Scientist: The target is the 50S ribosomal protein L9 from Mycoplasmoides, or possibly one domain of it.

Target sequence: MKVILIKNVPNLGKTNAVVDVKEGYAKNYLIKNKLAIVYNDTNKKELDKKLIDINAQHDLLLAQAVVLKNQLEKLELNFILQMNANNKAFGSINNKQILDELKLKNIEIDKVMLPDNLKLSLGFHKIKIKIFENVEAMLQINVKGD

Starting binder: SEGMSPEERAAARQAYLSRLVANMQRAMEIVEERGIKTTEEARAWLREQGLTEEADPEFIFLLFFALLLANNQ

Modelled complex:
């Protein structure tokens, strides 16, 4: 008996998967517990519409990610660290400072898009920003001494 | 759609995505530059430009999508 999953079912499939299972398992567990619906022409047409809408939403998110990538790759962020008597910088540039500087330039990104625990010293850096799926940006950062 | 080669389908999708990216970028720039915060403001801007859904439904959809994104940040 074929059913369409409406929730993730461990060891069976993900939401929207079509699976063929024993009739008793389908009726007495999956359908009874609202984990699946019967596979028929009506429910297949609704599934097809849902998958089309998901693909359109995905294309919009992909386009937004590419726009953000292009914006980020046009930038160079500049930071200044204080220097000591031995020509060594005090401290480093961290994730929060990068996010705050982007926000001043009207670019707001999610903190999870940055690598964890950045500590940028003096010099030039290219930081990978993971935006959406395979869309990544390389952000240029220059850390100077005063 | 039917009868297209894999190369023709890939080219058509790439052209569609490139157009979508360009229109999305323009929509987001308008929302930011004009300070559009509400759907009423977006409709006012559209009237000023003489834009209608019959003439450019994709761009108008993307303008409201860009407004939604700006308001959810």
């Amino acid at each position: 008996m074929k059913v369409i999953l409406i929730k993730n079912v461990p060891n069976l499939g993900k939401t929207n998967a079509v699976v063929d299972v024993k009739e008793g398992y389908a009726k007495n567990y999956l359908i009874k517990n609202k984990l699946a619906i019967v596979y028929n022409d009506t429910n297949k047409k609704e599934l097809d519409k849902k998958l089309i809408d998901i693909n359109a939403q995905h294309d919009l998110l992909l386009a937004q990610a590419v726009v953000l990538k292009n914006q980020l790759e046009k930038l160079e962020l500049n930071f200044i660290l204080q220097m000591n008597a031995n020509n060594k910088a005090f401290g480093s540039i961290n994730n929060k400072q990068i996010l705050d500087e982007l926000k001043l330039k009207n670019i707001e990104i999610d903190k999870v898009m940055l690598p964890d625990n950045l500590k940028l010293s003096l010099g030039f850096h290219k930081i990978k920003i993971k935006i959406f799926e395979n869309v990544e940006a390389m952000l240029q950062i220059n850390v100077k001494g005063d | 759609s039917e009868g297209m080669s894999p190369e023709e389908r890939a080219a058509a999708r790439q052209a569609y995505l490139s157009r979508l990216v360009a229109n999305m970028q323009r929509a987001m720039e308008i929302v930011e530059e004009r300070g559009i915060k509400t759907t009423e403001e977006a409709r006012a801007w559209l009237r000023e430009q003489g834009l209608t859904e019959e003439a450019d439904p994709e761009f108008i959809f993307l303008l409201f999508f860009a407004l939604l994104l700006a308001n959810n940040q």

Where is the site?

Colleague: Mainly on the target's helix from Gln57 to Val67, where acidic Asp59 sits among nonpolar side chains, plus its loop residue Asn106. Every structure and binding outcome here is computed, with no experimental support. Each variant is compared with the parent, the best design so far.

Scientist: Take methionine in place of Leu17, histidine in place of Gln25 and lysine in place of Gln73. In the binder's first helix, Leu17 rests on the target's Asp59 and Leu62, and Gln25 on its Val67; terminal Gln73 grazes its Glu108. Does this variant outperform the parent?

Colleague: No, it is predicted to bind far worse. No reliable pose emerges, so the three effects can't be separated.

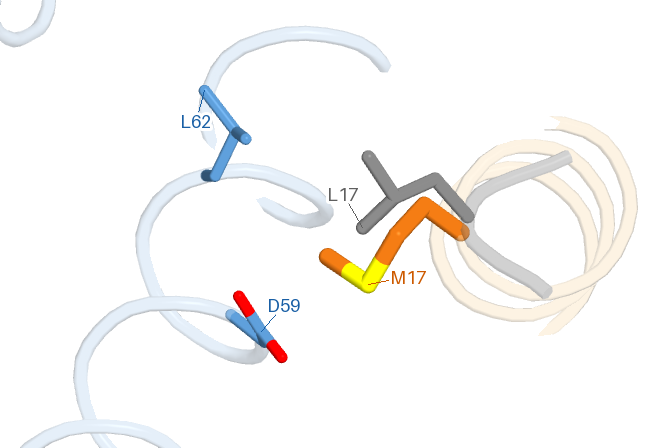
Methionine in place of Leu17, overlaid on the parent's pose by target Asp59 and Leu62, with the old side chain gray, the new orange and target residues blue. Throughout, dashed lines are the polar contacts of just the one model drawn; only those that persist from model to model count as bonds in the text.

Scientist: Consider glutamate in place of Ser18, leucine in place of Met28 and threonine in place of the binder's Leu62, in its third helix. Ser18 has no steady contact, Met28 lies against the target's Val67, and Leu62 brushes its Leu60. Weaker binding, or stronger?

Colleague: Stronger, by prediction, and this becomes the parent. Thr62 settles against the target's Leu60, and binder Phe65 gains its Leu61. Glu18 makes no steady contact, Leu28 only skims target Gln64 and Val67, and binder Glu32 loses its hydrogen bond to target Asn106. Closer third-helix packing may outweigh the losses, though no mutation is isolated.

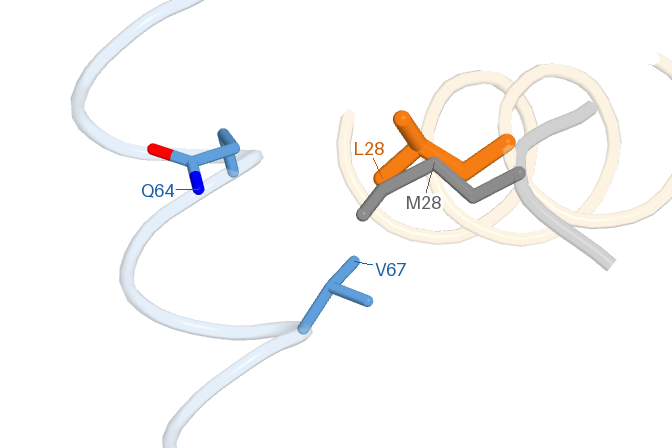
Leucine in place of Met28, near target Gln64 and Val67.

Scientist: First-helix Arg13 forms a salt bridge with the target's Asp59. Tell me what histidine in place of Arg13 does to affinity.

Colleague: It lowers predicted affinity. His13 keeps no steady contact, probably because it is shorter and mostly uncharged.

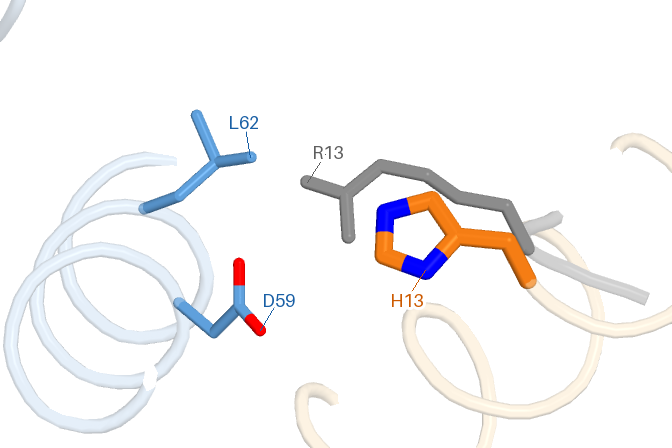
Histidine in place of Arg13, near target Asp59 and Leu62.

Scientist: What about arginine in place of Gln25, methionine in place of Leu28 and leucine in place of Phe65? The first two positions meet the target's Val67, and Phe65 covers its Leu60 and Leu61. Does that beat the parent?

Colleague: No, modelled binding is much poorer, with no dependable pose. Shrinking the aromatic cover over two leucines is one possible cause.

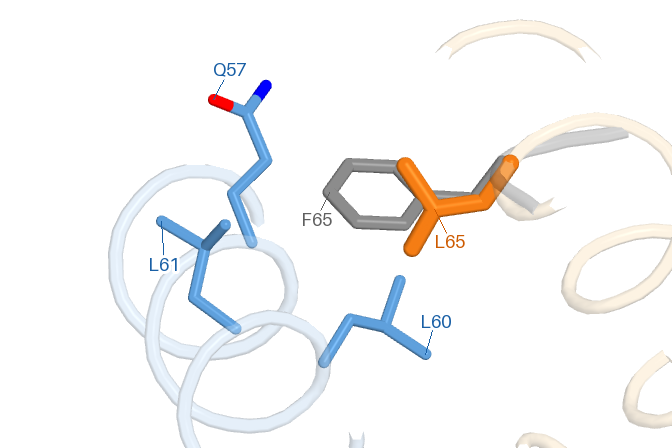
Leucine in place of Phe65, overlaid on the parent's pose by target Gln57, Leu60 and Leu61.

Scientist: Take glutamine in place of Arg13, isoleucine in place of Leu17 and alanine in place of Leu20. Arg13 pairs with the target's Asp59, Leu17 meets its Leu62, and Leu20 spans its Asp59, Leu60 and Ala63. Would binding weaken or strengthen?

Colleague: It is expected to weaken sharply, and the pose becomes uncertain. Losing both a charge and central nonpolar bulk could explain that.

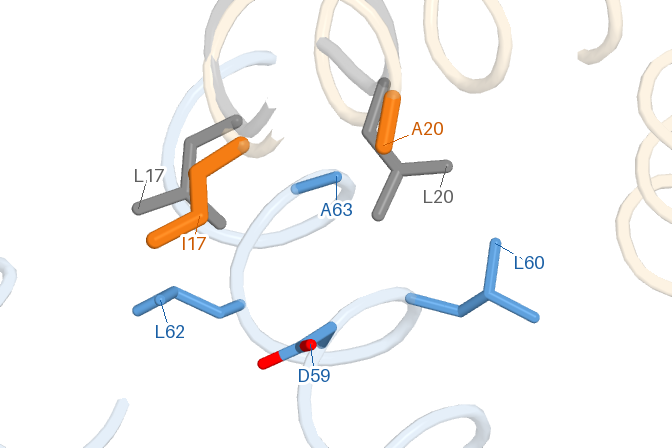
Alanine in place of Leu20 and isoleucine in place of Leu17, overlaid on the parent's pose by target Asp59, Leu60, Leu62 and Ala63.

Scientist: Suppose we have aspartate in place of Arg13, arginine in place of Leu20, isoleucine in place of Val21 and valine in place of Leu28. These first-helix residues line the target from Asp59 to Val67, with Val21 on its Ala63 and Val66. What happens to affinity?

Colleague: Computed affinity drops steeply, with no trustworthy pose. Asp13 might repel the target's Asp59, and Arg20 would bring charge into nonpolar packing.

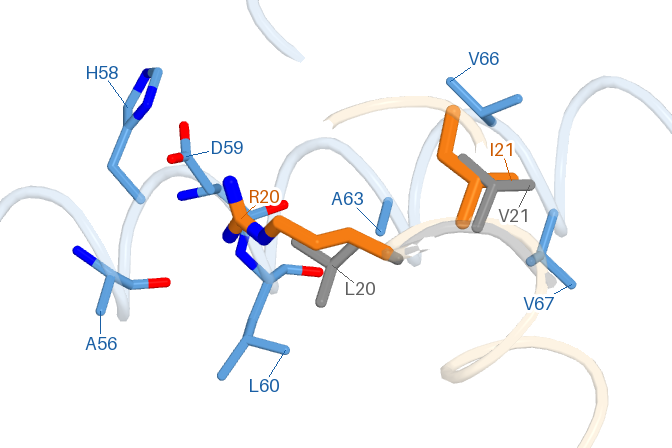
Arginine in place of Leu20 and isoleucine in place of Val21, overlaid on the parent's pose by target Asp59, Leu60, Ala63 and Val66.

Scientist: Third-helix Leu68 has no steady target contact. Does lysine in place of Leu68 outperform the parent?

Colleague: Yes, it is predicted to, and it is carried forward. Lys68 has no steady contact either, so contacts don't explain the gain. Perhaps lysine suits a solvent-facing position.

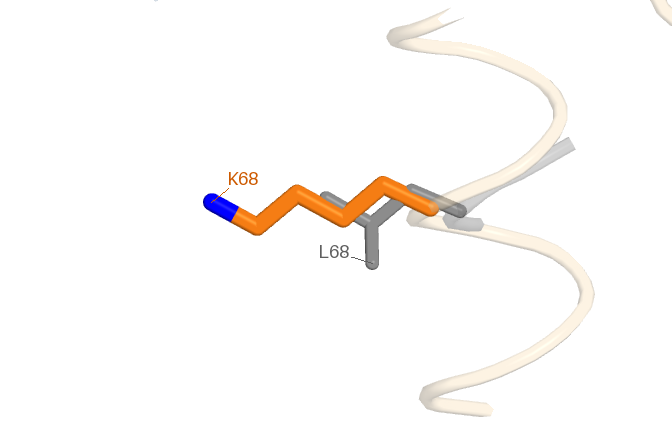
Lysine in place of Leu68, with no target residue close enough to draw.

Scientist: Consider tyrosine in place of Arg13, phenylalanine in place of Leu17, leucine in place of Phe65 and phenylalanine in place of Leu69. Arg13 bridges to the target's Asp59, which Leu17 now just grazes; Phe65 covers its Gln57, Leu60 and Leu61, and Leu69 its Gln64. Weaker or stronger?

Colleague: Much weaker, in the prediction. Tyr13 hydrogen-bonds to the target's Asp59, Phe17 reaches its Leu62, Ala63 and Val66, Phe69 keeps its Gln64, and binder Phe61 gains its Gln57. But the salt bridge is gone, Leu65 retains only target Leu60, and binder Leu20 loses target Ala63. The new contacts apparently don't compensate.

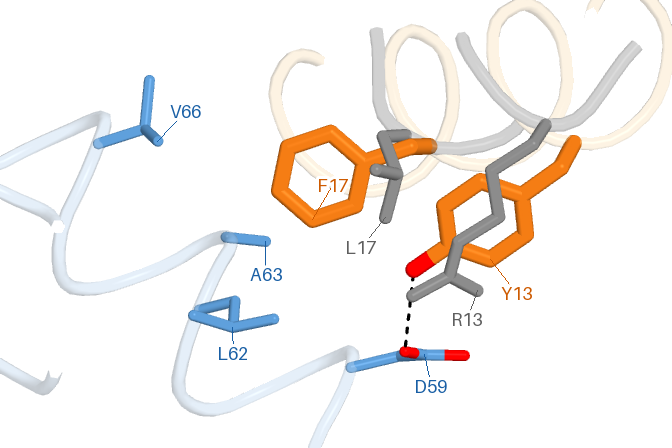
Phenylalanine in place of Leu17 and tyrosine in place of Arg13, near target Asp59, Leu62, Ala63 and Val66.

Scientist: First-helix Tyr16 leans on the target's Asp59. Tell me how phenylalanine in place of Tyr16 affects affinity.

Colleague: It lowers modelled affinity. Phe16 still lies against Asp59, so contacts give no explanation, though a hydroxyl may suit that charged neighbor.

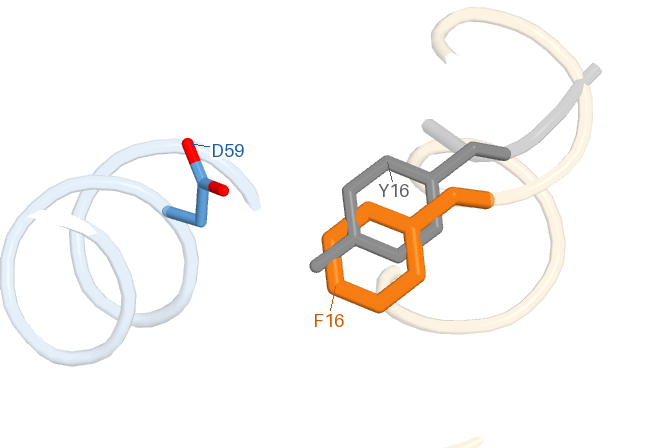
Phenylalanine in place of Tyr16, beside target Asp59.

Scientist: Take isoleucine in place of Leu20, tyrosine in place of Gln25, alanine in place of Leu28 and histidine in place of Phe65. Leu20 and Phe65 share the target's Leu60, while the other two meet its Val67. Does this outdo the parent?

Colleague: No, predicted binding falls far short, without a credible pose. Reshaping and adding polarity around the target's Leu60 may contribute.

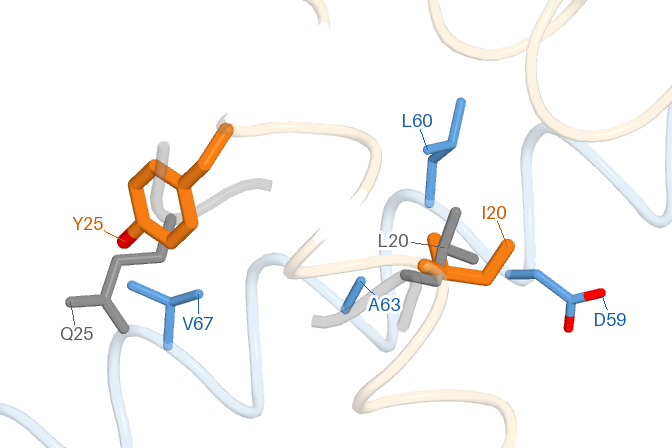
Isoleucine in place of Leu20 and tyrosine in place of Gln25, near target Asp59, Leu60, Ala63 and Val67.

Scientist: How about asparagine in place of Arg13, methionine in place of Leu20, threonine in place of Met24 and tyrosine in place of Leu69? Met24 spans the target's Leu60, Ala63, Gln64 and Val67; the others meet its Asp59, Leu60 and Gln64, respectively. Weaker or stronger?

Colleague: Far weaker, the prediction suggests, with no clear pose. Short threonine probably can't match methionine's reach, and the salt-bridging charge goes too.

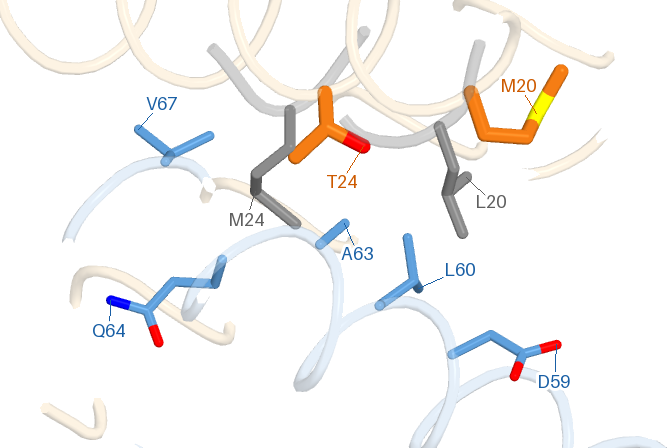
Threonine in place of Met24 and methionine in place of Leu20, overlaid on the parent's pose by target Leu60, Ala63, Gln64 and Val67.

Scientist: Consider phenylalanine in place of Arg13, aspartate in place of Leu17 and leucine in place of Gln25. The first two positions face the target's Asp59, the last its Val67. What does that do to affinity?

Colleague: It greatly lowers expected affinity and leaves the pose unresolved. Removing a positive charge and adding a negative one beside Asp59 plausibly hurts.

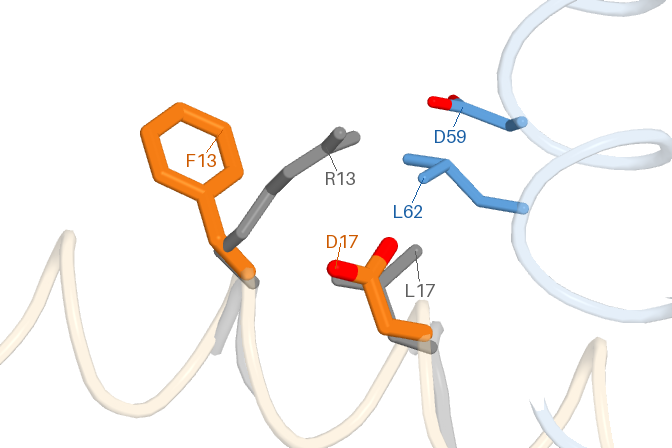
Aspartate in place of Leu17 and phenylalanine in place of Arg13, overlaid on the parent's pose by target Asp59 and Leu62.

Scientist: Take arginine in place of Tyr16, tryptophan in place of Leu28 and alanine in place of Phe65. Tyr16 contacts the target's Asp59, Leu28 skims its Gln64 and Val67, and Phe65 covers its Gln57, Leu60 and Leu61. Does this variant outperform the parent?

Colleague: No, computed binding is far worse, with no convincing pose. Alanine likely leaves those leucines uncovered, though the other mutations may matter too.

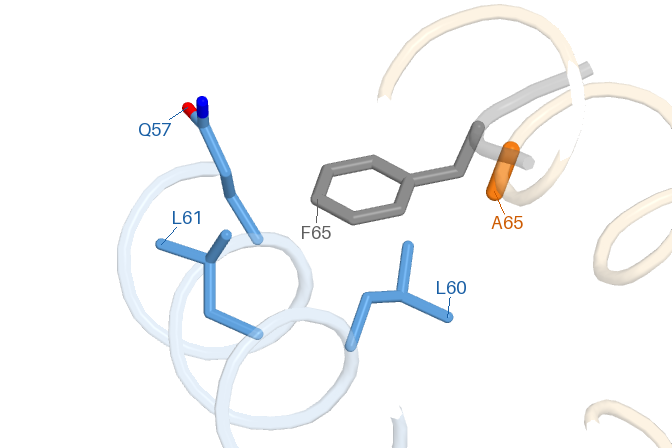
Alanine in place of Phe65, near target Gln57, Leu60 and Leu61.

Scientist: Suppose we have glutamate in place of Arg13, phenylalanine in place of Tyr16, glutamine in place of Thr62 and methionine in place of Phe65. The first pair contacts the target's Asp59, the second its Leu60. Would it bind more weakly or more strongly?

Colleague: Much more weakly, as modelled, and no pose is reliable. Phe16 already costs something alone, and charge reversal beside Asp59 probably adds to that.

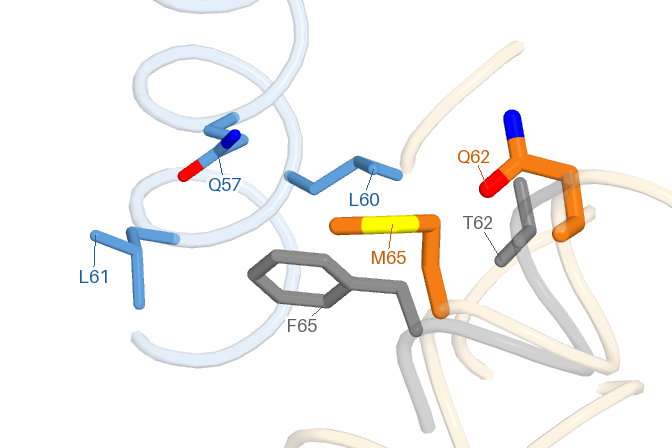
Methionine in place of Phe65 and glutamine in place of Thr62, overlaid on the parent's pose by target Gln57, Leu60 and Leu61.

Scientist: First-helix Ile30 makes no steady target contact. Tell me what alanine in place of Ile30 does to affinity.

Colleague: Predicted affinity plunges, and no dependable pose remains. Contacts can't account for it; isoleucine may support the binder's own fold.

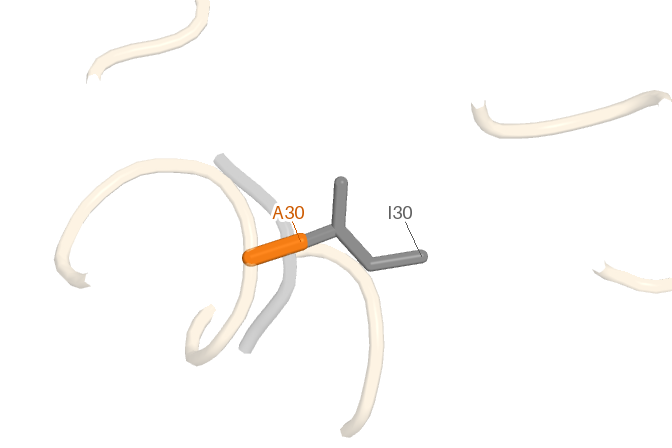
Alanine in place of Ile30, overlaid on the parent's pose, with no target residue close enough to draw.

Scientist: Does glutamine in place of Arg13 alone, at the salt bridge to the target's Asp59, outperform the parent?

Colleague: No, it is expected to underperform. Gln13 holds no steady contact, which, as with histidine, suggests that arginine's charge and reach matter.

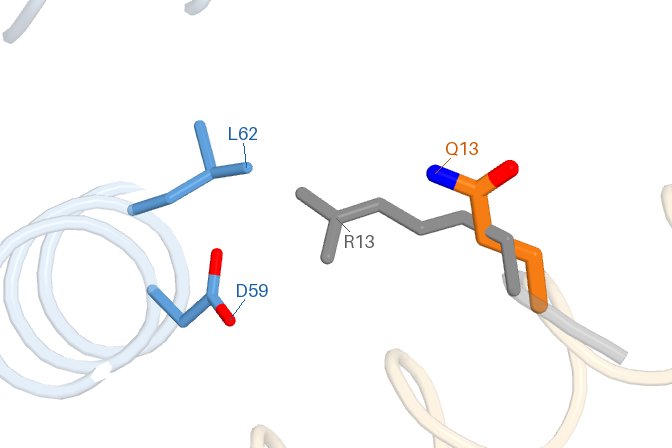
Glutamine in place of Arg13, near target Asp59 and Leu62.

Scientist: Consider arginine in place of Glu32, leucine in place of Ile36, proline in place of Phe61 and phenylalanine in place of Leu63. Third-helix Phe61 rests on the target's Leu60; first-helix Glu32, loop Ile36 and third-helix Leu63 have no steady contact. Weaker or stronger?

Colleague: Stronger, by prediction, so this is the new parent. Arg32 brushes the target's Asn106, Pro61 only grazes its Leu60, and Leu36 and Phe63 make no steady contact. That doesn't explain the gain. The binder's own packing may improve, but no single mutation can take credit.

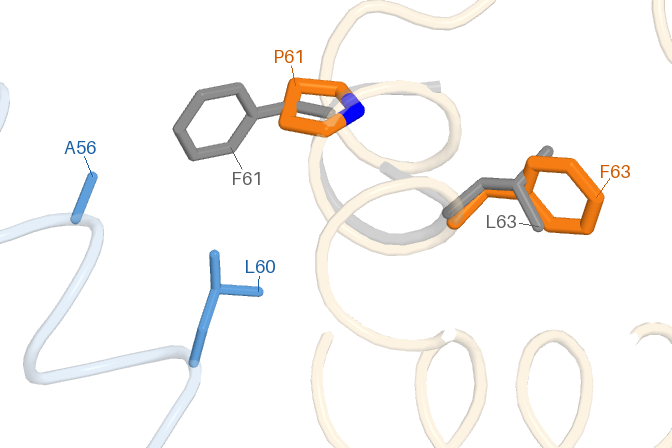
Proline in place of Phe61 and phenylalanine in place of Leu63, near target Ala56 and Leu60.

Scientist: Thr62 sits against the target's Leu60. Tell me what valine in place of Thr62 does to affinity.

Colleague: It leaves predicted affinity about unchanged, so the parent stays. Similarly shaped Val62 keeps the contact, suggesting the hydroxyl is dispensable.

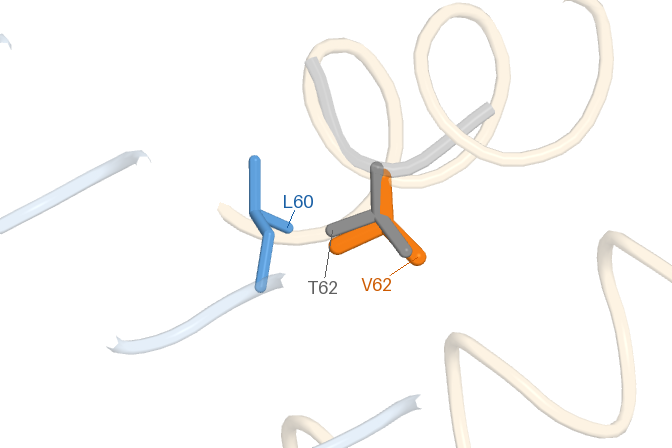
Valine in place of Thr62, beside target Leu60.

Scientist: Which design is best overall?

Colleague: The one carrying Glu18, Leu28, Arg32, Leu36, Pro61, Thr62, Phe63 and Lys68. It is predicted to bind far better than the start, with a confidently modelled interface.

Final binder: SEGMSPEERAAARQAYLERLVANMQRALEIVRERGLKTTEEARAWLREQGLTEEADPEFIPTFFFALKLANNQ

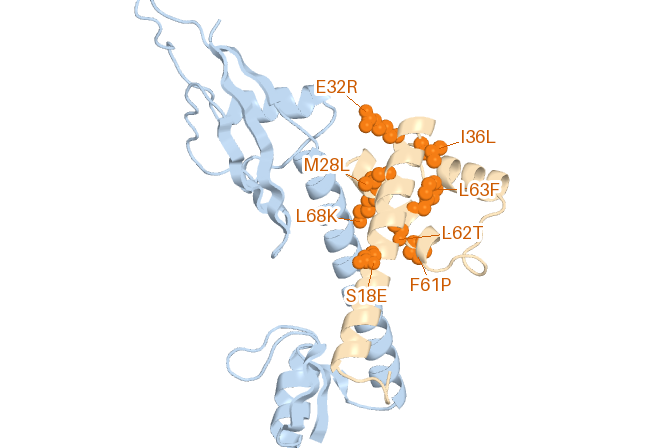
The final complex, with the target pale blue, the binder pale orange and side chains that differ from the start as orange spheres.

Scientist: What does this target want from a binder?

Colleague: The predictions favor a long, positive Arg13 and a Tyr16 beside the target's Asp59. They favor nonpolar Leu17, Leu20, Val21 and Met24 along the target's helix, with Gln25 on its Val67. From the binder's third helix, they favor small, branched threonine or valine at 62 against the target's Leu60, aromatic Phe65 over its Leu60 and Leu61, and Leu69 on its Gln64. Away from the interface, they favor keeping Ile30 and having lysine at 68.

Avoid losing arginine's charge or tyrosine's hydroxyl, or trimming Ile30 to alanine. Acids near the target's Asp59, and smaller or charged residues in the nonpolar patch, also look unfavorable, though that evidence comes only from combined mutations.